The target is the archaeal/vacuolar-type H+-ATPase subunit E from Oscillospiraceae.

Target sequence: MNEKTKESKFLDAINKYAEQQKAQITQEIEDYKNTKIEQATEQGLQDAYDLIREDISRRKAVIVNDLAKKELALRNELFIERQTLADKVFDEAKQKLVAFTKTDDYNRFLGRSLAEIKVKCGTARCDIAIAPSDEDKRGLIADVFPDAQITADPHILIGGVKANCPELGILMDDTLDSRLEEQRVWFIETCSMKVV

Starting binder sequence: SDEDEEKMKIVKRLEKEMEEDEEQSEKAKKKLKKKLKKLKKSDDDDDDDDLEIFLTEILLELLDEFFKKLKKASNKIIERLM

In silico complex, binder last:
Amino acid sequence: MNEKTKESKFLDAINKYAEQQKAQITQEIEDYKNTKIEQATEQGLQDAYDLIREDISRRKAVIVNDLAKKELALRNELFIERQTLADKVFDEAKQKLVAFTKTDDYNRFLGRSLAEIKVKCGTARCDIAIAPSDEDKRGLIADVFPDAQITADPHILIGGVKANCPELGILMDDTLDSRLEEQRVWFIETCSMKVV
Amino acid sequence: SDEDEEKMKIVKRLEKEMEEDEEQSEKAKKKLKKKLKKLKKSDDDDDDDDLEIFLTEILLELLDEFFKKLKKASNKIIERLM
């Protein structure tokens, strides 16, 4: 009776210990599962956020690229418009210079231009080119250069004179065409154009 | 919106460049006015001063018109982006 009672208590103690160990292992498995589910959920959300962020970034890049192309087109249009307006300014200046060639101030300019040429040529023979529109100026030129060959040069569009002195190897250009072109160069240099 | 932000950046850049154009315009006009003042002071130089005065006066007048028209055209072109 006493030994069988000791064996029964011993077996009960072993069974109780076994149930406690089973409960502990079951809880550890449950905790492991919950941790793995949480980690997978968090990773899935992070992956989704990363994909959304990448898509937003790609869509922004498309917008930026499209607008960059539009900006380049606008800048080219601005450049062309500036060139068109600059050409109009110098076309108007040309027209005003043509009108100037019909004034007494132009005859004074020609007189001074020819006198300056004569100082440089001295006694050497000098041939004078004029604009075709200045045929009525031949007398004025002949008064300064009686022996000069006076020719109409179709490349002189506005006025003024070119002088060639072959004995001295000198060519002088005092045309209004060249003077206006010098102002165009100055304008381009002074009023810098925006370059992309 | 993102598109509106990028458009505003472009407009801001172009407006800054137009301000720089206005500064260049005032520099060019100042240079021509200075040149004209020098030419009108005294005719000690008997070189073509009358033509140079005439050209400088023409350019002053036409450059004023040029920069006014340029500003107007530039604003129209920029408005098309908006």

Every structure and every binding outcome described here is a computational prediction, not a measurement.

The first variant is p.Glu20Asp + p.Phe66Val, and predicted affinity falls sharply. Phe66, in the binder's second helix, lies against the target's Leu85, Ala86, Val89 and Phe187. Valine is too short to cover this hydrophobic patch and only grazes Leu85, Val89 and Met193. In the first helix, Asp20 loses the salt bridge that glutamate makes with target Lys194. The missing ring is the likelier cause, although the edits are not separated. The starting design remains the parent.

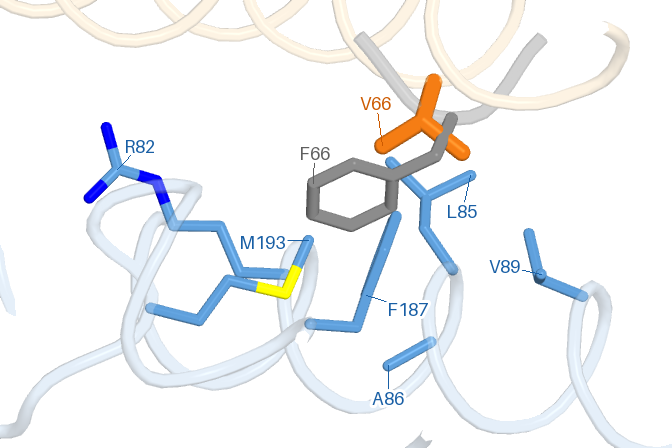
Binder edit p.Phe66Val, with the old side chain gray, the new one orange and target residues, including Leu85, Val89 and Phe187, blue. Only one of the repeated predictions is pictured each time, with dashes for its possible hydrogen bonds; only those that persist from model to model count as bonds in the text.

With p.Leu14Phe + p.Ser74Thr, predicted affinity rises. Leu14, in the binder's first helix, rests on target Arg75; phenylalanine keeps that contact and also reaches Leu78. Thr74, in the second helix, brushes Leu78 as lightly as serine does. The larger ring plausibly helps by covering more nonpolar surface, though threonine may contribute. Both edits are carried forward in the new parent.

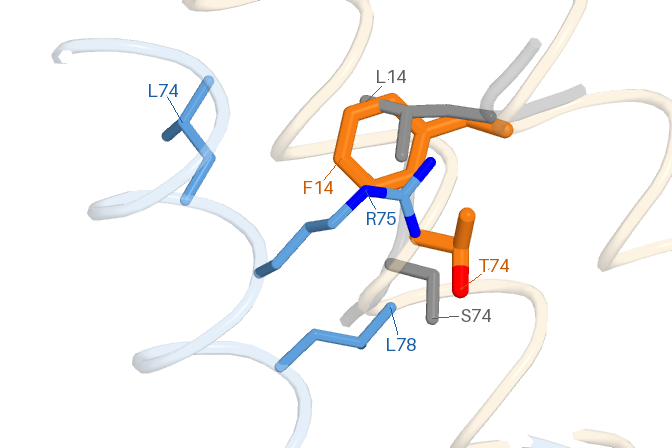
Binder edits p.Leu14Phe + p.Ser74Thr beside target Leu74, Arg75 and Leu78.

Next, p.Asp2Asn + p.Glu3Gln + p.Leu62Lys leaves predicted affinity essentially unchanged. At the binder's N-terminus, Asn2 loosens the contact with target Lys60, while Gln3 stays on Ile63. In the second helix, Leu62 touches target Val89, Glu92 and Ala93. Lysine gives up Ala93 and forms a salt bridge with Glu92, but also brings its charge close to Lys96, so gains and losses may cancel. The parent stays.

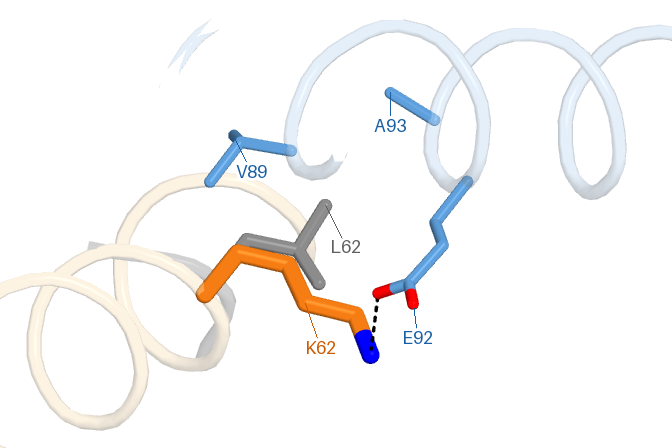
Binder edit p.Leu62Lys with target Val89, Glu92 and Ala93.

For p.Glu6Leu + p.Glu20Asp + p.Leu51Val, predicted affinity holds steady, and the parent is kept. Binder Leu6 sits on target Val64 and Leu67 just as glutamate does. Val51, near the start of the second helix, retains the target's hydrophobic Phe100, Phe109 and Leu176, losing only Arg179. Binder residue 20 hardly reaches Lys194 here with either side chain. That Asp20 is tolerated adds to the suspicion that Val66 drives the first variant's decline.

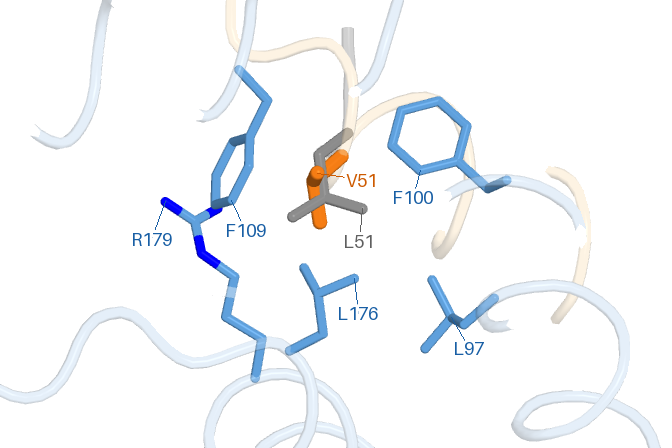
Binder edit p.Leu51Val among target Phe100, Phe109, Leu176 and Arg179.

The variant p.Ile58Phe + p.Ala73Val lowers predicted affinity and is set aside. Both edits enlarge side chains on the second helix. Phe58 meets the same target residues as isoleucine, Ala93 and Lys96, and Val73 settles against target Glu81. Nearby, however, binder Phe54, Leu55 and Leu59 lose their respective contacts with Phe100, Gln183 and Phe90. The added bulk may keep the helix from seating closely.

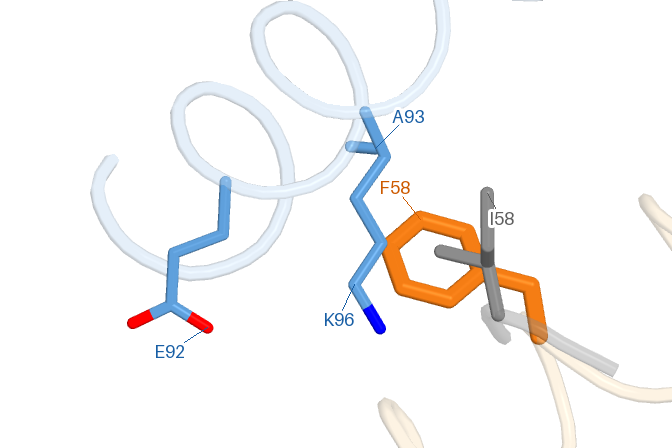
Binder edit p.Ile58Phe next to target Glu92, Ala93 and Lys96.

Predicted affinity barely moves with p.Asp2Glu + p.Lys31Ala + p.Leu55Glu. Binder Glu2 still touches target Lys60, and position 31 has no stable partner in either model. In the second helix, Glu55 trades leucine's contact with target Gln183 for a salt bridge to Arg179, while binder Glu52 loses its own bridge to that arginine. One acid seems simply to replace another, and the parent is unchanged.

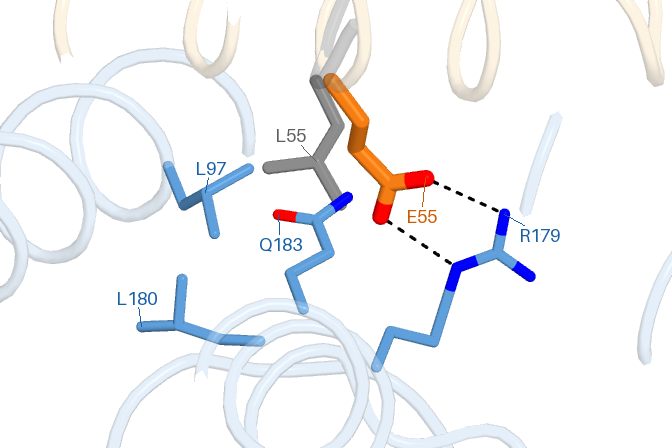
Binder edit p.Leu55Glu with target Leu97, Arg179, Leu180 and Gln183.

With p.Asp2Lys + p.Leu59Gly + p.Phe66Met, predicted affinity falls. Binder Leu59 lies against target Phe90 and Gln183; glycine abandons both and is also a poor helix former. Met66 keeps most of the ring's partners but loses target Arg82. Lys2 touches target Lys60 and Ile63. Thinner hydrophobic packing in the middle of the second helix is a reasonable explanation, without singling out one edit. None is retained.

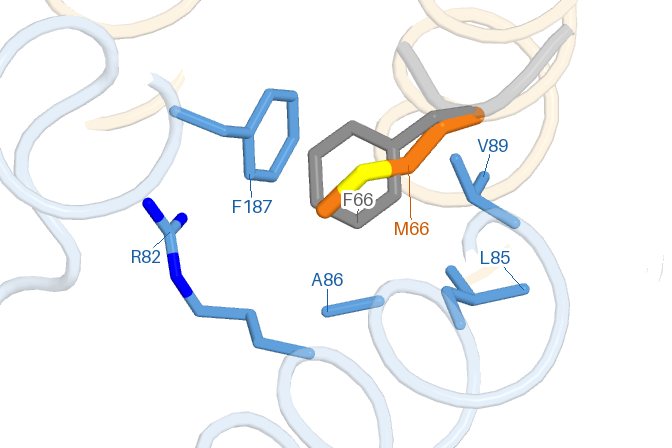
Binder edit p.Phe66Met against target Arg82, Leu85, Ala86, Val89 and Phe187.

The combination p.Glu17Asp + p.Asp48Asn + p.Leu70Phe raises predicted affinity. In the parent, Leu70 of the second helix touches only target Arg82, whereas phenylalanine spreads across Leu78, Arg82, Leu85 and Met193, a largely nonpolar surface well suited to a ring. Binder Asp17 preserves the salt bridge to Arg75, and Asn48, in the loop between the helices, gains a backbone hydrogen bond to target Arg112. Binder Gln24 also picks up hydrogen bonds to Arg82 and the Ser192 backbone. Phe70 is the most conspicuous change, but the gain belongs to the whole set, which passes into the new parent.

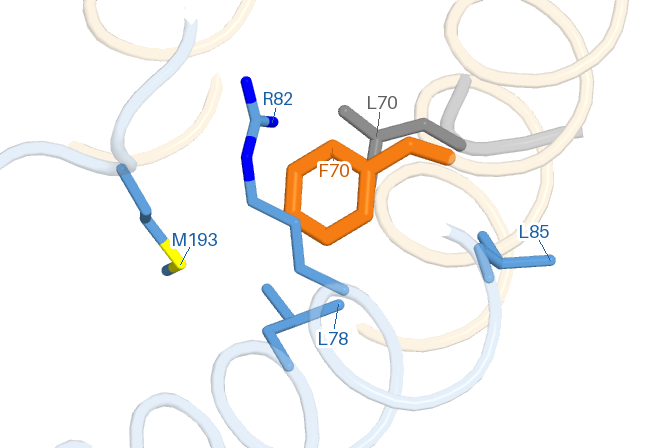
Binder edit p.Leu70Phe with target Leu78, Arg82, Leu85 and Met193.

On this parent, p.Leu59Met + p.Leu62Val makes no appreciable difference to predicted affinity and is not adopted. Binder Met59 keeps target Phe90 and Gln183 and adds Trp186. Val62 stays on Val89 but exchanges Glu92 and Ala93 for Phe90 and Phe187. Binder Gln24 meanwhile loses its bonds to Arg82 and Ser192. This stretch of the second helix appears to accept different aliphatic shapes.

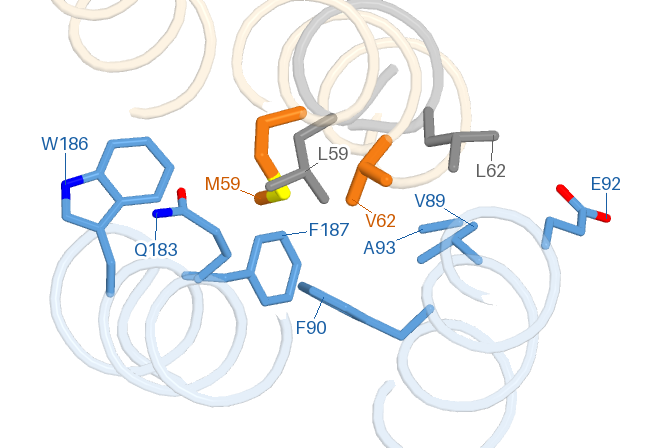
Binder edits p.Leu59Met + p.Leu62Val near target Val89, Phe90, Gln183, Trp186 and Phe187.

Predicted affinity is also level for p.Gln24Thr + p.Leu62Val, so the parent stands. Binder Val62 repeats its shift toward target Phe90 and Phe187. Gln24, in the first helix, hydrogen-bonds to target Arg82 and the backbone of Thr190 and Ser192; the shorter threonine keeps only a contact with Cys191. Those bonds may be worth little, since polar groups could bond with water instead.

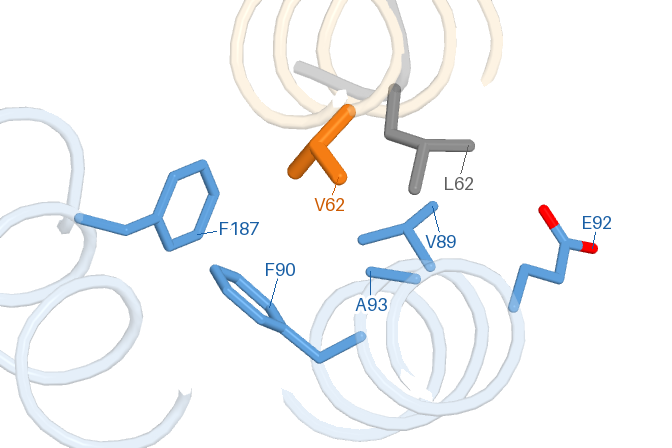
Binder edit p.Leu62Val with target Val89, Phe90, Glu92, Ala93 and Phe187.

The variant p.Ala28Ile + p.Asp45Asn + p.Asp46Asn leaves predicted affinity about where it is. In the first helix, Ile28 extends alanine's contact with target Trp186 to Thr190 and Cys191, but binder Lys31 loses Trp186 and Gln24 loses its bond to Ser192. The loop edits remove charges that are scarcely engaged: Asp45 has no steady partner, and Asp46 only skims target Arg108 and Arg112. The edits are dropped.

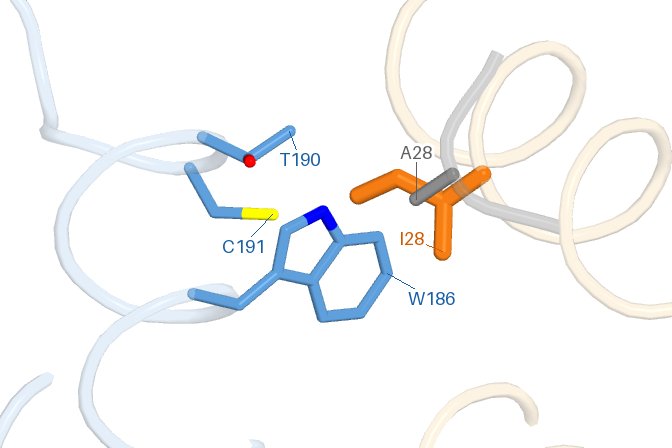
Binder edit p.Ala28Ile beside target Trp186, Thr190 and Cys191.

With p.Glu20Thr + p.Gln24Arg + p.Asp47Glu, predicted affinity is again little changed. Binder Thr20 loses the salt bridge to target Lys194. Arg24 gives up glutamine's hydrogen bonds and puts a positive charge near Arg82, and loop residue Glu47 loses the backbone hydrogen bond to Arg112. The contacts would suggest a penalty, so these polar interactions are probably dispensable. The parent carries on.

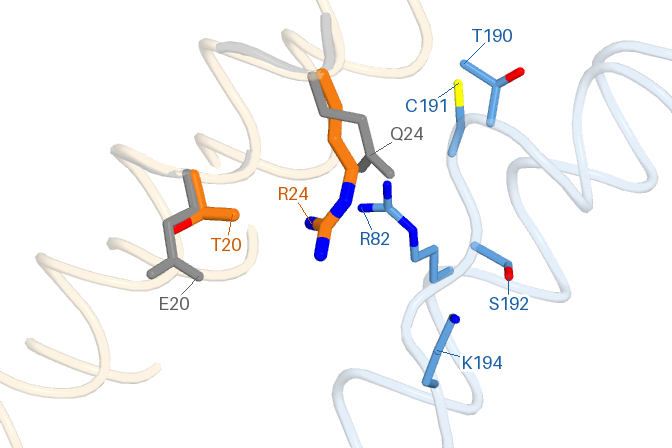
Binder edits p.Glu20Thr + p.Gln24Arg near target Arg82, Thr190, Cys191, Ser192 and Lys194.

Predicted affinity falls for p.Asp21Tyr + p.Asp49Gly + p.Phe70Val, which is discarded. Tyr21, in the first helix, replaces a salt bridge to target Arg82 with a contact on Met193. Gly49 removes the loop's salt bridges to Arg112 and Arg179. Binder Val70 keeps only Met193, leaving Leu78, Arg82 and Leu85 without the ring's cover. Any of these losses could account for the decline.

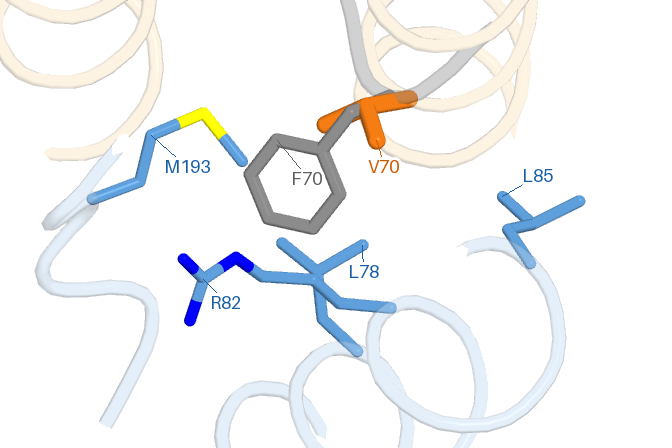
Binder edit p.Phe70Val with target Leu78, Arg82, Leu85 and Met193.

The pair p.Asp21Glu + p.Asp47Ala lowers predicted affinity as well. Binder Glu21 still bridges to target Arg82, but neighboring Gln24 loses its contacts with Arg82, Thr190 and Cys191. Ala47 touches Arg112 without the former backbone hydrogen bond. Since similar losses are tolerated in earlier variants, the contacts do not fully explain this result. The longer acid may fit less well, or the loop may miss its charge. The parent is retained.

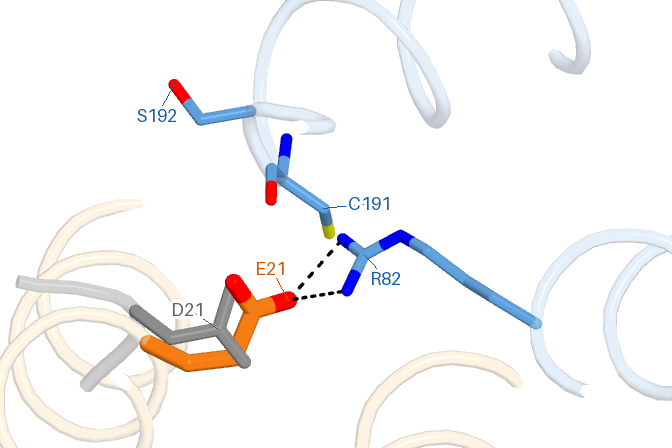
Binder edit p.Asp21Glu beside target Arg82, Cys191 and Ser192.

For p.Asp21Trp + p.Gln24Tyr + p.Leu81Ser, the result is a fall in predicted affinity. Binder Trp21 lies against target Cys191 and Met193 and hydrogen-bonds to the Cys191 backbone, but forfeits the Arg82 salt bridge. Tyr24 only brushes Thr190. At the binder's C-terminal end, Ser81 still meets target Leu74, with less nonpolar surface to offer. The rings apparently make poor substitutes for the polar pair around Arg82, though serine may share the blame. These edits are not kept.

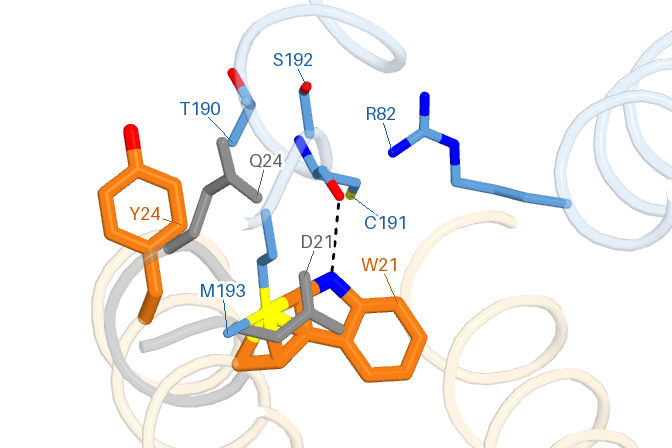
Binder edits p.Asp21Trp + p.Gln24Tyr with target Arg82, Thr190, Cys191, Ser192 and Met193.

With p.Leu51Trp + p.Leu62Lys + p.Arg80Trp, predicted affinity falls. Binder Trp51 has the same partners as leucine, but nearby Asp49 and Glu52 lose their salt bridges to target Arg179, perhaps because of crowding. Trp80 exchanges a salt bridge with target Glu77 for contact with Leu74. Lys62 again pairs with Glu92 close to Lys96, an arrangement tolerated earlier, so the tryptophans are the likelier cause. The parent stays.

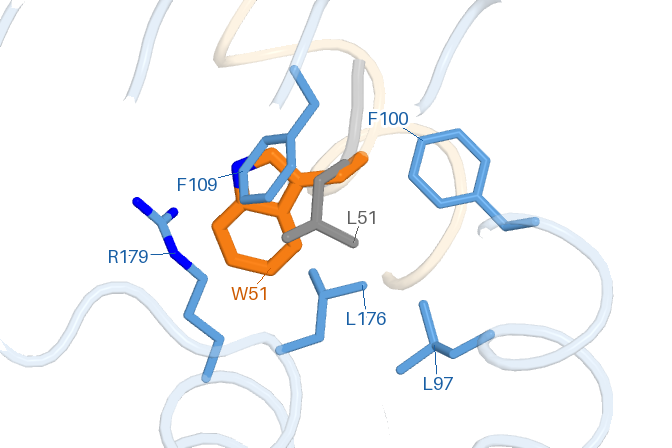
Binder edit p.Leu51Trp among target Phe100, Phe109, Leu176 and Arg179.

The best design overall is therefore the starting binder with p.Leu14Phe + p.Glu17Asp + p.Asp48Asn + p.Leu70Phe + p.Ser74Thr. Its predicted affinity exceeds that of the start, and its interface is modelled with confidence.

Final binder sequence: SDEDEEKMKIVKRFEKDMEEDEEQSEKAKKKLKKKLKKLKKSDDDDDNDDLEIFLTEILLELLDEFFKKFKKATNKIIERLM

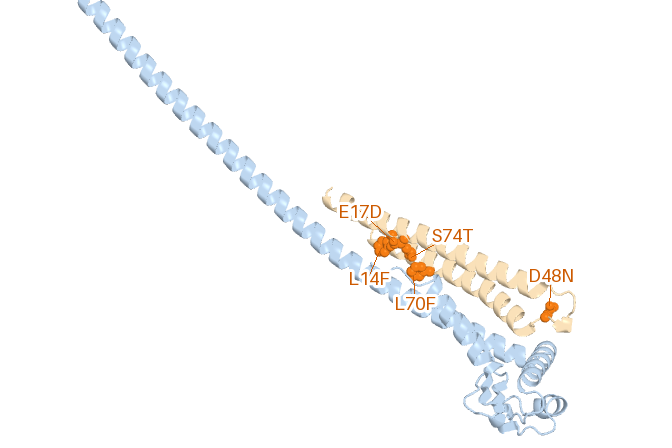
The whole final complex, with the target pale blue, the binder pale orange and the side chains that differ from the start as orange spheres.

For this target, the predictions favor a hydrophobic face along the binder's second helix, with aromatic rings where there is surface to cover. Binder Phe66 and Phe70 span the target from Leu78 to Val89 and reach Phe187 and Met193, while Phe14 comes in from the first helix onto Arg75 and Leu78. Medium aliphatic side chains suit binder positions 51, 58 and 59, facing target Phe100, Ala93 and Phe90 respectively. Position 62 is more permissive, as are the N-terminus and positions 20 and 24.

Around this core, the favored design matches the target's charges: binder Asp17 with Arg75, Asp21 with Arg82, Asp49 and Glu52 with Arg179, and Arg80 with Glu77. Asp21 looks worth keeping, since every variant replacing it loses predicted affinity, although always alongside other edits. With the same caveat, the predictions argue against shrinking binder Phe66 or Phe70, placing glycine at 49 or 59, and putting large rings at 51 or 58, where they reach no new partners and neighboring contacts are lost.